Mutating an antibody Fv against a Moraxella cuniculi protein

The target is the lysozyme inhibitor LprI N-terminal domain-containing protein of Moraxella cuniculi: MKIYHLITATATALLLLTTAPAQANQAKFKKIERELKQCSKDARGSYVYGSCVIGAVDDYRKLMNASKRSKLKQAERACAIKAAREESNFDYDHDTYGLESLSNAGRIGAAECQLKAARRIAKQR

The starting Fv, numbered sequentially along each chain: VH: QVQLVQSGAEVKKPGASVKVSCKASGYKFTWNYIHWVRQAPGQGLEWMGWIKPGDGKTNYAQKFQGRVTMTRDTSISTAYMELSRLRSDDTAVYYCARSAYFILGPEHYDLDYWGQGTLVTVSS VL: DIQMTQSPSSLSASVGDRVTITCRASQSINKYLNWYQQKPGKAPKLLIYAASNLDSGVPSRFSGSGSGTDFTLTISSLQPEDFATYYCQQGKGGIYTFGQGTKVEIK

In silico complex, binder last:
Amino acid sequence: MKIYHLITATATALLLLTTAPAQANQAKFKKIERELKQCSKDARGSYVYGSCVIGAVDDYRKLMNASKRSKLKQAERACAIKAAREESNFDYDHDTYGLESLSNAGRIGAAECQLKAARRIAKQR
Amino acid sequence: QVQLVQSGAEVKKPGASVKVSCKASGYKFTWNYIHWVRQAPGQGLEWMGWIKPGDGKTNYAQKFQGRVTMTRDTSISTAYMELSRLRSDDTAVYYCARSAYFILGPEHYDLDYWGQGTLVTVSS
Amino acid sequence: DIQMTQSPSSLSASVGDRVTITCRASQSINKYLNWYQQKPGKAPKLLIYAASNLDSGVPSRFSGSGSGTDFTLTISSLQPEDFATYYCQQGKGGIYTFGQGTKVEIK
């Protein structure tokens, strides 16, 4: 996250005519992160916290073009599969998308993995 | 502190329409679903549908398809449910309720906060 | 639509009694069944989510169990504030249905 901000700020300072969209997106990224922090602080438990995380992923998605949204969709699937494989009651050999059986902790882990991917993808060139 | 505050009671004649509002506060409105559930006097709960405020997508119960419209205004964190061509058996308390916005979609979540309900009376 | 059938429709019980309410789905809903409590003139209140998890602040005398099609809500020792109507609910396929309700009355 900090690396993204530094890179974005430097690029903005050097390219005035082409940096306005980058500055606008950086402000939008910061807004998403402020709202996520407040949502997480106010959450009454891990279930409500999970909604905060997925909401932030969706807000990042809205700032993405079609190529980035395709990358995010792939990352979301990978995060869900990883969480399913880490649960002791899943069959790793079937590569199933069996998220229905995930514990709440597993679902939170998948959501956090997806947020990390959304942050990275949203900031790609 | 999550709150859902609904518009006041309404009296309507058969054939009219009603639009009930549900103002959300204390959470990020676009990061949660809003459901509408009604309850006729002395009867059980009947799910009418949900709206996803972040993009406006809806899903309606088959019984209400063609008569119900769910909308929202994200600038004031308010959801709306409009029911048209009212008849006497539409007399009920109408609730809005929130569900989580989670990785597996709405089918895996509960209705954790409810509005106070809006009585709609349909009589000639 | 998945039909949810609660049993019994009503019951009379005394303070201290063990109360069991059942809910049957017309097809498998895995563990994704929720229980609500509703008192007269009030909105429903979430008690249990995903069959067996108590919502925050719900007393430990409430418990839930089941998966697939058969689910139970149990109150181990009924208290005066537990006289209410209880509903089960599922949302498979994004289409929610409630059981018809079980009214728990003082004997």
């Amino acid at each position: 996250m900090k690396i993204y901000h530094l890179i974005t700020a430097t690029a903005t300072a050097l390219l005035l005519l082409t940096t306005a969209p980058a500055q606008a997106n950086q402000a939008k990224f910061k807004k998403i992160e402020r709202e996520l922090k407040q949502c997480s602080k106010d959450a009454r438990g891990s279930y409500v916290y999970g909604s905060c995380v997925i909401g932030a992923v969706d807000d990042y998605r809205k700032l993405m073009n079609a190529s980035k949204r395709s990358k995010l969709k792939q990352a979301e699937r990978a995060c869900a599969i990883k969480a399913a494989r880490e649960e002791s009651n899943f069959d790793y050999d079937h590569d199933t998308y069996g998220l229905e059986s995930l514990s709440n902790a597993g679902r939170i882990g998948a959501a956090e993995c997806q947020l990390k991917a959304a942050r990275r993808i949203a900031k790609q060139r | 502190q999550v709150q859902l505050v609904q518009s006041g009671a309404e009296v309507k004649k058969p054939g009219a329409s009603v639009k009930v509002s549900c103002k959300a506060s204390g959470y990020k409105f676009t990061w949660n679903y809003i459901h509408w559930v009604r309850q006729a006097p002395g009867q059980g709960l009947e799910w009418m549908g949900w709206i996803k405020p972040g993009d406006g997508k809806t899903n309606y119960a088959q019984k209400f398809q063609g008569r119900v419209t769910m909308t929202r205004d994200t600038s004031i964190s308010t959801a709306y449910m409009e029911l048209s061509r009212l008849r006497s058996d539409d007399t009920a308390v109408y609730y809005c309720a929130r569900s989580a916005y989670f990785i597996l979609g709405p089918e895996h979540y509960d209705l954790d906060y409810w509005g106070q309900g809006t009585l709609v009376t349909v009589s000639s | 639509d998945i039909q949810m059938t609660q049993s019994p429709s009503s019951l009379s019980a005394s303070v201290g009694d063990r109360v069991t309410i059942t809910c049957r789905a017309s097809q498998s809903i895995n563990k994704y069944l929720n229980w609500y409590q509703q008192k007269p003139g009030k909105a429903p209140k979430l008690l249990i989510y995903a069959a067996s998890n108590l919502d925050s602040g719900v007393p430990s005398r409430f418990s839930g169990s089941g998966s697939g099609t058969d689910f139970t809500l149990t109150i181990s020792s009924l208290q005066p504030e537990d006289f209410a109507t209880y509903y089960c609910q599922q949302g498979k396929g994004g289409i929610y249905t409630f059981g018809q309700g079980t009214k728990v009355e003082i004997k």

All structures and changes in binding described here are computed predictions, not measurements.

1. Q: Does H:D110P, in CDR-H3, strengthen or weaken the complex with the target? A: It is predicted to strengthen it greatly. (H: and L: mark the binder's heavy and light chains; unprefixed residues are the target's.) With H:Asp110, the binder has no reliable modelled position on the target. With proline it settles into place, and H:Pro110 rests against Tyr47. Proline probably suits this aromatic neighbour better than a charged carboxylate does, and it may also stiffen the loop. This variant becomes the parent sequence.

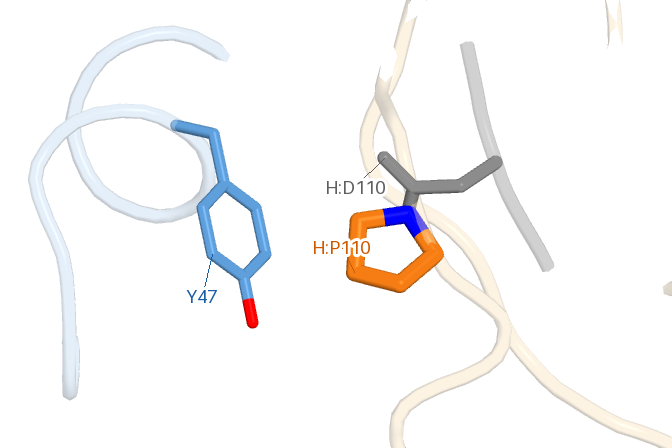
H:D110P beside Tyr47, with the old side chain in gray, the new one in orange and target residues in blue. Here and below, any dashes link polar atoms that lie close in one sampled model; the text counts only contacts that most of the models share.

2. Q: What happens to binding in the H:F102K variant? A: It likely stays put. H:Phe102, in CDR-H3, has no lasting contact with the target, and lysine only grazes Ile54, so this side chain seems to contribute little. Elsewhere H:Pro106 and L:Asn30 pick up contacts with Glu100, to no evident benefit. The parent sequence stays.

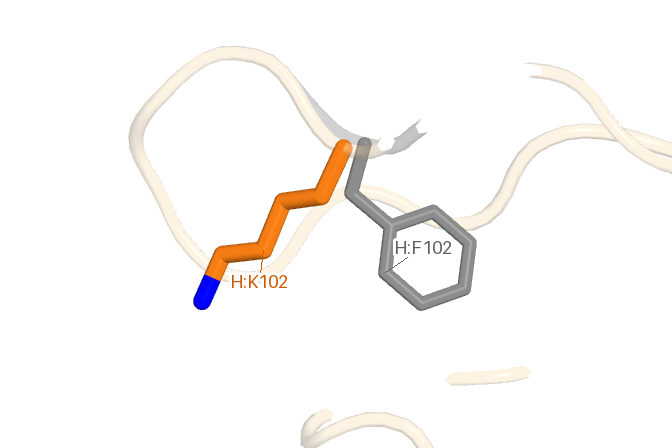
H:F102K, with no target residue near enough to be drawn.

3. Q: With H:K28Y and H:I103Y, would the binder hold the target more firmly? A: No, far less firmly by prediction, and no credible complex forms. In the parent sequence, H:Lys28 of CDR-H1 makes a salt bridge with Glu35, despite the like charge of Lys31 nearby. H:Ile103 of CDR-H3 lies against Gly50 and Arg107, its backbone hydrogen-bonded to the latter. Losing the charge pair or disturbing that fit could be responsible. Both mutations are dropped.

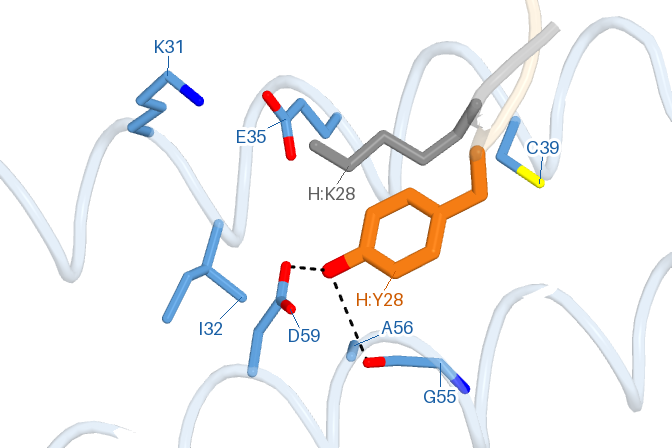
H:K28Y, shown with target residues including Lys31, Ile32 and Glu35.

4. Q: Rank H:G26N with L:Y32K against the parent sequence: which binds more strongly? A: The parent sequence, by a wide predicted margin. H:Asn26 in CDR-H1 merely brushes Asp42. In CDR-L1, L:Tyr32 hydrogen-bonds to the backbone of Leu102, whereas lysine forms a salt bridge with Glu100. L:Asp55 also pairs with Arg44, but CDR-H3 rearranges, gaining some packing while losing that on Ser51, Gly50 and Ala80. The new charge pairs apparently cannot make up for this, and neither mutation is kept.

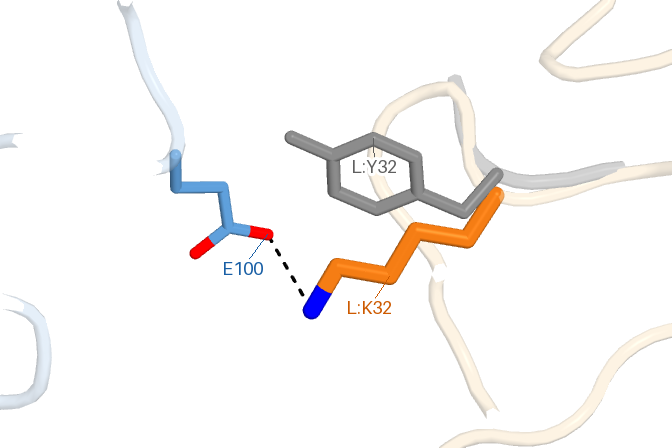
L:Y32K near Glu100, with the old binder laid onto the new pose.

5. Q: Do H:K52F and H:L104Y render the binder less effective? A: Yes, much less effective in the prediction, which no longer places it with confidence. Phenylalanine cannot reproduce the salt bridge from H:Lys52 in CDR-H2 to Asp58. H:Leu104 in CDR-H3 nestles among Ala80, Arg107 and Ala110, where a longer, polar-tipped tyrosine may fit poorly. Either mutation could be to blame, and the parent sequence stands.

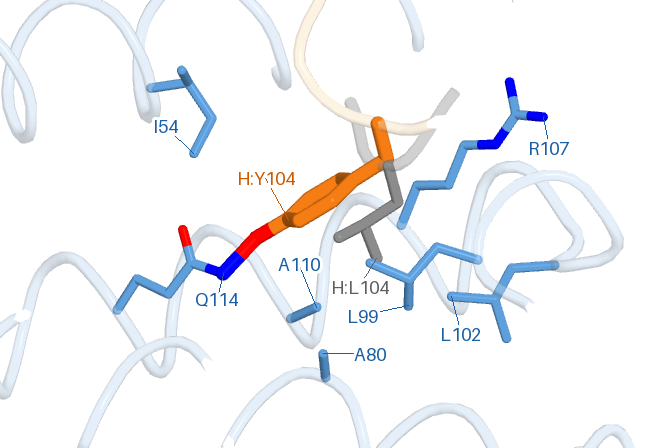
H:L104Y, shown with target residues including Ala80, Arg107 and Ala110.

6. Q: Do H:Y101L and L:Y32G strengthen or weaken the complex? A: They are predicted to strengthen it greatly. In CDR-H3, H:Leu101 keeps the tyrosine's backbone hydrogen bond to Ser51 and its packing on Ile54, but no longer presses against Ser51. L:Gly32 gives up the bond to Leu102. Meanwhile H:Ile103 reaches Ala111, and L:Asn30 hydrogen-bonds to the backbone of Glu100. Removing bulky rings may let the loops seat better, though the credit cannot be divided. Both mutations enter the parent sequence.

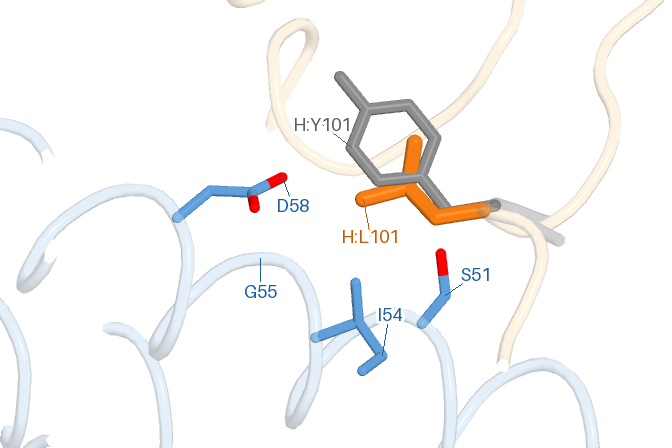
H:Y101L, shown with Ser51, Ile54, Gly55 and Asp58.

7. Q: What happens to binding in the H:A100L variant? A: It likely falls sharply. H:Ala100 in CDR-H3 touches Tyr47, and leucine extends to Val48 and Ser51 as well. However, the backbone of H:Ile103 loses its hydrogen bond to Arg107, and L:Asn30 shifts from the backbone of Glu100 to its side chain. The extra bulk probably levers the loop away from the target helix, so more local contact need not mean a better fit. Alanine stays.

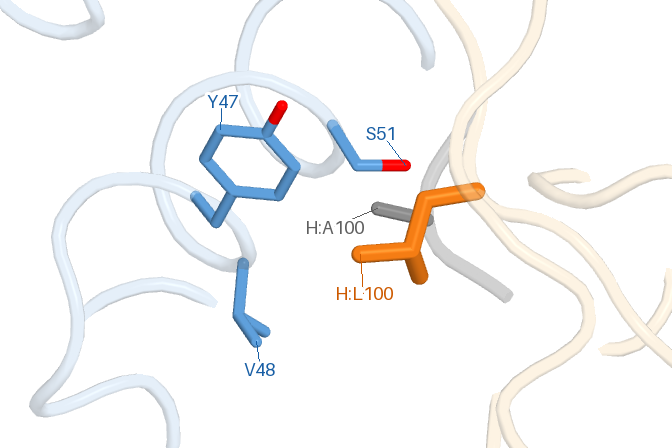
H:A100L, shown with Tyr47, Val48 and Ser51.

8. Q: With H:W31V and H:E107K, would the binder hold on more firmly? A: No, the predicted hold is far weaker, with no dependable docking. H:Trp31 in CDR-H1 lies among Glu35, Leu36, Cys39, Cys52, Gly55, Ala56 and Asp59. Its side chain hydrogen-bonds to Asp59 and the Gly55 backbone, and its own backbone to Ser51. Valine can neither fill that space nor donate a side-chain hydrogen bond. In CDR-H3, H:Glu107 rests against Arg107, which lysine could repel. Both explanations are plausible, and both mutations are discarded.

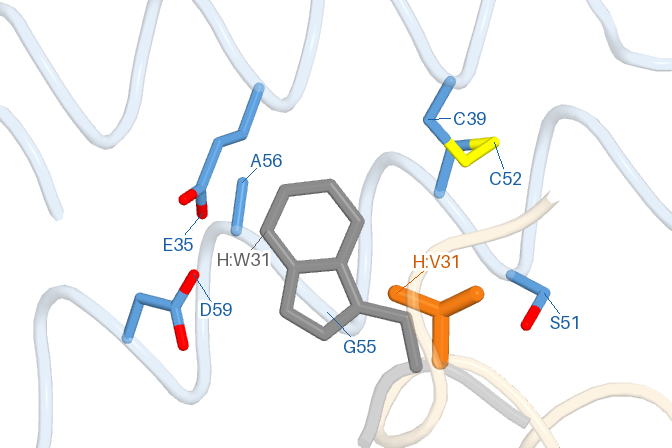
H:W31V, shown with target residues including Cys39, Cys52, Gly55 and Asp59.

9. Q: Rank H:F102K against the current parent sequence: which binds more strongly? A: Neither; they look equivalent in the model. Phenylalanine and lysine both just skim Ile54, and a new contact between H:Leu104 and Leu99 makes no apparent difference. The position tolerates this swap in both backgrounds, and phenylalanine remains.

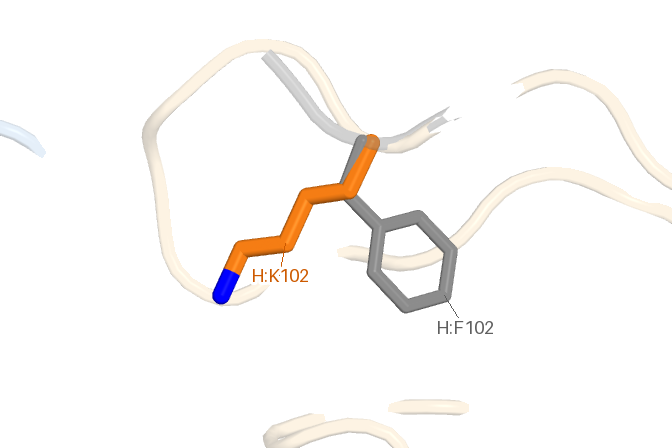
H:F102K, with no target residue within drawing range.

10. Q: Do H:N32F and H:Y113F render the binder less effective? A: No, it is predicted to be more effective. H:Asn32 in CDR-H1 hardly reaches Ser51, whereas phenylalanine sits against Cys39, Val48 and Ser51. In CDR-H3, H:Phe113 loses the hydrogen bond and packing that tyrosine has with Arg44. Covering the largely nonpolar patch beside H:Trp31 is the likelier source of the gain, although neither mutation is tested alone. Both join the parent sequence.

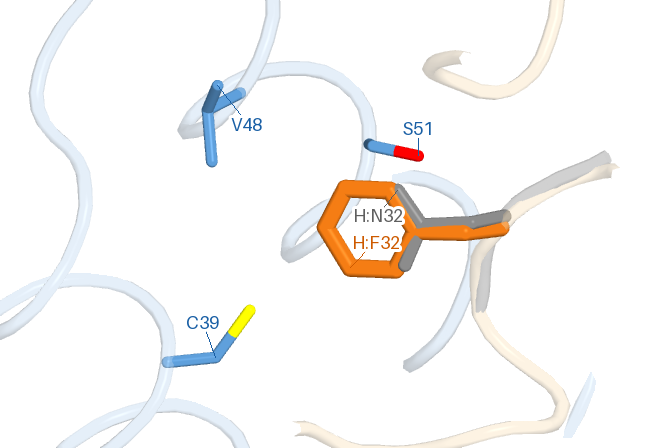
H:N32F, shown with Cys39, Val48 and Ser51.

11. Q: Do H:I103W and L:Y49E strengthen or weaken the complex? A: They are predicted to do neither. H:Trp103 keeps isoleucine's packing on Gly50, Ile54, Arg107 and Ala111 and adds Ile108; its side chain now hydrogen-bonds to the Arg107 backbone. Framework position L:49 touches Tyr47 as either residue, while H:Glu107 loses contact with Arg107. A large ring can evidently fit at H:103, so size alone is unlikely to explain variant 3. The parent sequence is unchanged.

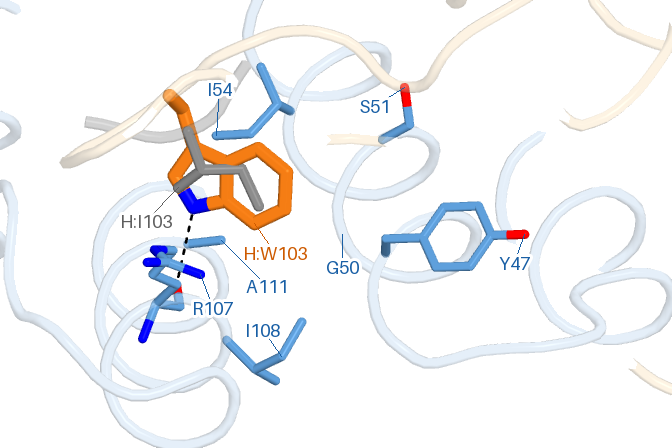
H:I103W, shown with target residues including Gly50, Ile54, Arg107, Ile108 and Ala111.

12. Q: What happens to binding with H:F32N and H:L101Y, which restore two starting residues? A: It likely drops steeply. H:Asn32 abandons Cys39 and Val48 and scarcely meets Ser51. H:Tyr101 keeps the backbone bond to Ser51 and spreads over Ser51, Ile54 and Gly55. H:Gly105 gains a backbone bond to Arg107, but H:Leu104 leaves Ala110 and H:Glu107 approaches the like-charged Glu100. This supports phenylalanine and leucine jointly, without separating them, and both are retained.

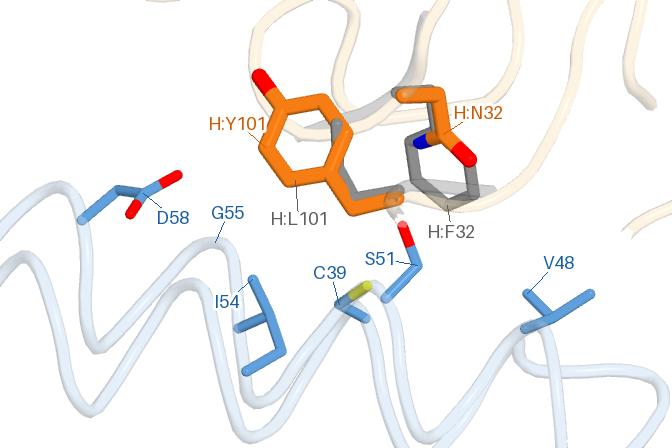
H:L101Y and H:F32N, shown with Cys39, Val48, Ser51, Ile54, Gly55 and Asp58.

13. Q: With H:L101S and H:L104V, would the binder hold on more firmly? A: No, it is expected to hold less firmly. H:Ser101 preserves the backbone bond to Ser51 but loses Ile54. H:Val104 touches Leu99 instead of Ala80 and Ala110, and lacks leucine's backbone bond to Arg107. H:Ile103 also parts from Gly50 and loses its Arg107 bond, and the H:Lys52 salt bridge breaks, despite new contacts with Glu100 and Arg44 elsewhere. The shorter side chains probably underfill their sites. Both leucines stay.

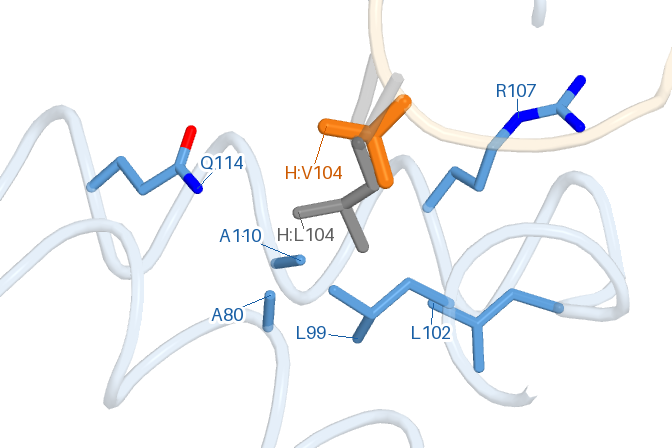
H:L104V, shown with target residues including Ala80, Leu99, Arg107 and Ala110.

14. Q: Rank H:L101W with H:D112A against the parent sequence: which binds more strongly? A: The parent sequence appears far stronger. H:Trp101 covers Ile54, Gly55 and Asp58 but forfeits the backbone bond to Ser51. In CDR-H3, H:Ala112 sits against Tyr47, which aspartate only brushes. H:Ile103 loses Gly50 and its Arg107 bond, and H:Leu104 leaves Ala80. The large ring may displace the loop, though H:D112A could contribute. Neither mutation is adopted.

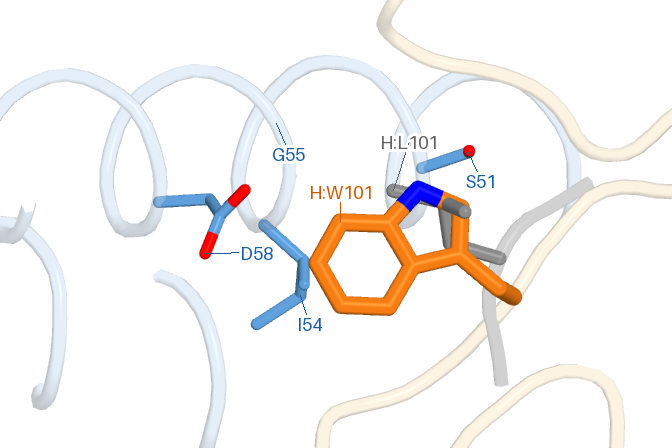
H:L101W, shown with Ser51, Ile54, Gly55 and Asp58.

The best design overall is variant 10, which carries H:N32F, H:Y101L, H:D110P, H:Y113F and L:Y32G. It has a confidently modelled interface and is predicted to bind far better than the start.

Its sequence is: VH: QVQLVQSGAEVKKPGASVKVSCKASGYKFTWFYIHWVRQAPGQGLEWMGWIKPGDGKTNYAQKFQGRVTMTRDTSISTAYMELSRLRSDDTAVYYCARSALFILGPEHYPLDFWGQGTLVTVSS VL: DIQMTQSPSSLSASVGDRVTITCRASQSINKGLNWYQQKPGKAPKLLIYAASNLDSGVPSRFSGSGSGTDFTLTISSLQPEDFATYYCQQGKGGIYTFGQGTKVEIK

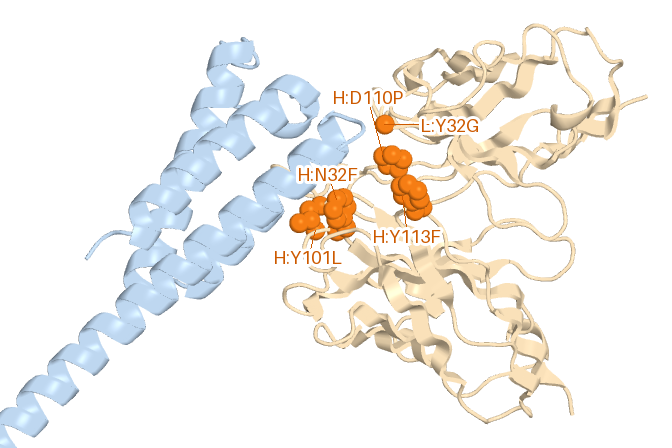
The final complex, with the target in pale blue, the binder in pale orange and side chains that differ from the start as orange spheres.

The predictions favor a binder that covers this target's helices with closely fitted nonpolar side chains, chiefly from the heavy chain. In CDR-H1, that means tryptophan at H:31, reaching Cys52, Gly55 and Asp59, and phenylalanine at H:32, over Cys39 and Val48. Around Tyr47, they favor proline at H:110 and a small residue at H:100, accompanied by H:Tyr109 and L:Tyr49. The middle of CDR-H3 does best with medium aliphatic residues: H:Leu101 on Ile54, H:Ile103 between Gly50 and Ala111, and H:Leu104 on Ala80 and Ala110, with their backbones bonded to Ser51 or Arg107.

Polar contacts complete the modelled interface: H:Lys28 pairs with Glu35 and H:Lys52 with Asp58, while H:Gly54 hydrogen-bonds to Lys62 and L:Ser56 to Arg44. H:102 accepts lysine, and H:103 accepts tryptophan, at least alongside L:Y49E.

The predictions argue against aspartate at H:110 and added bulk at H:100. Less certainly, because the mutations come in pairs, they disfavor aromatic or very small residues at H:101, resizing H:Leu104, shrinking H:Trp31, removing either salt-bridging lysine, and placing a positive charge beside Arg107. Above all, they favor keeping CDR-H3 seated over adding contacts that disturb it.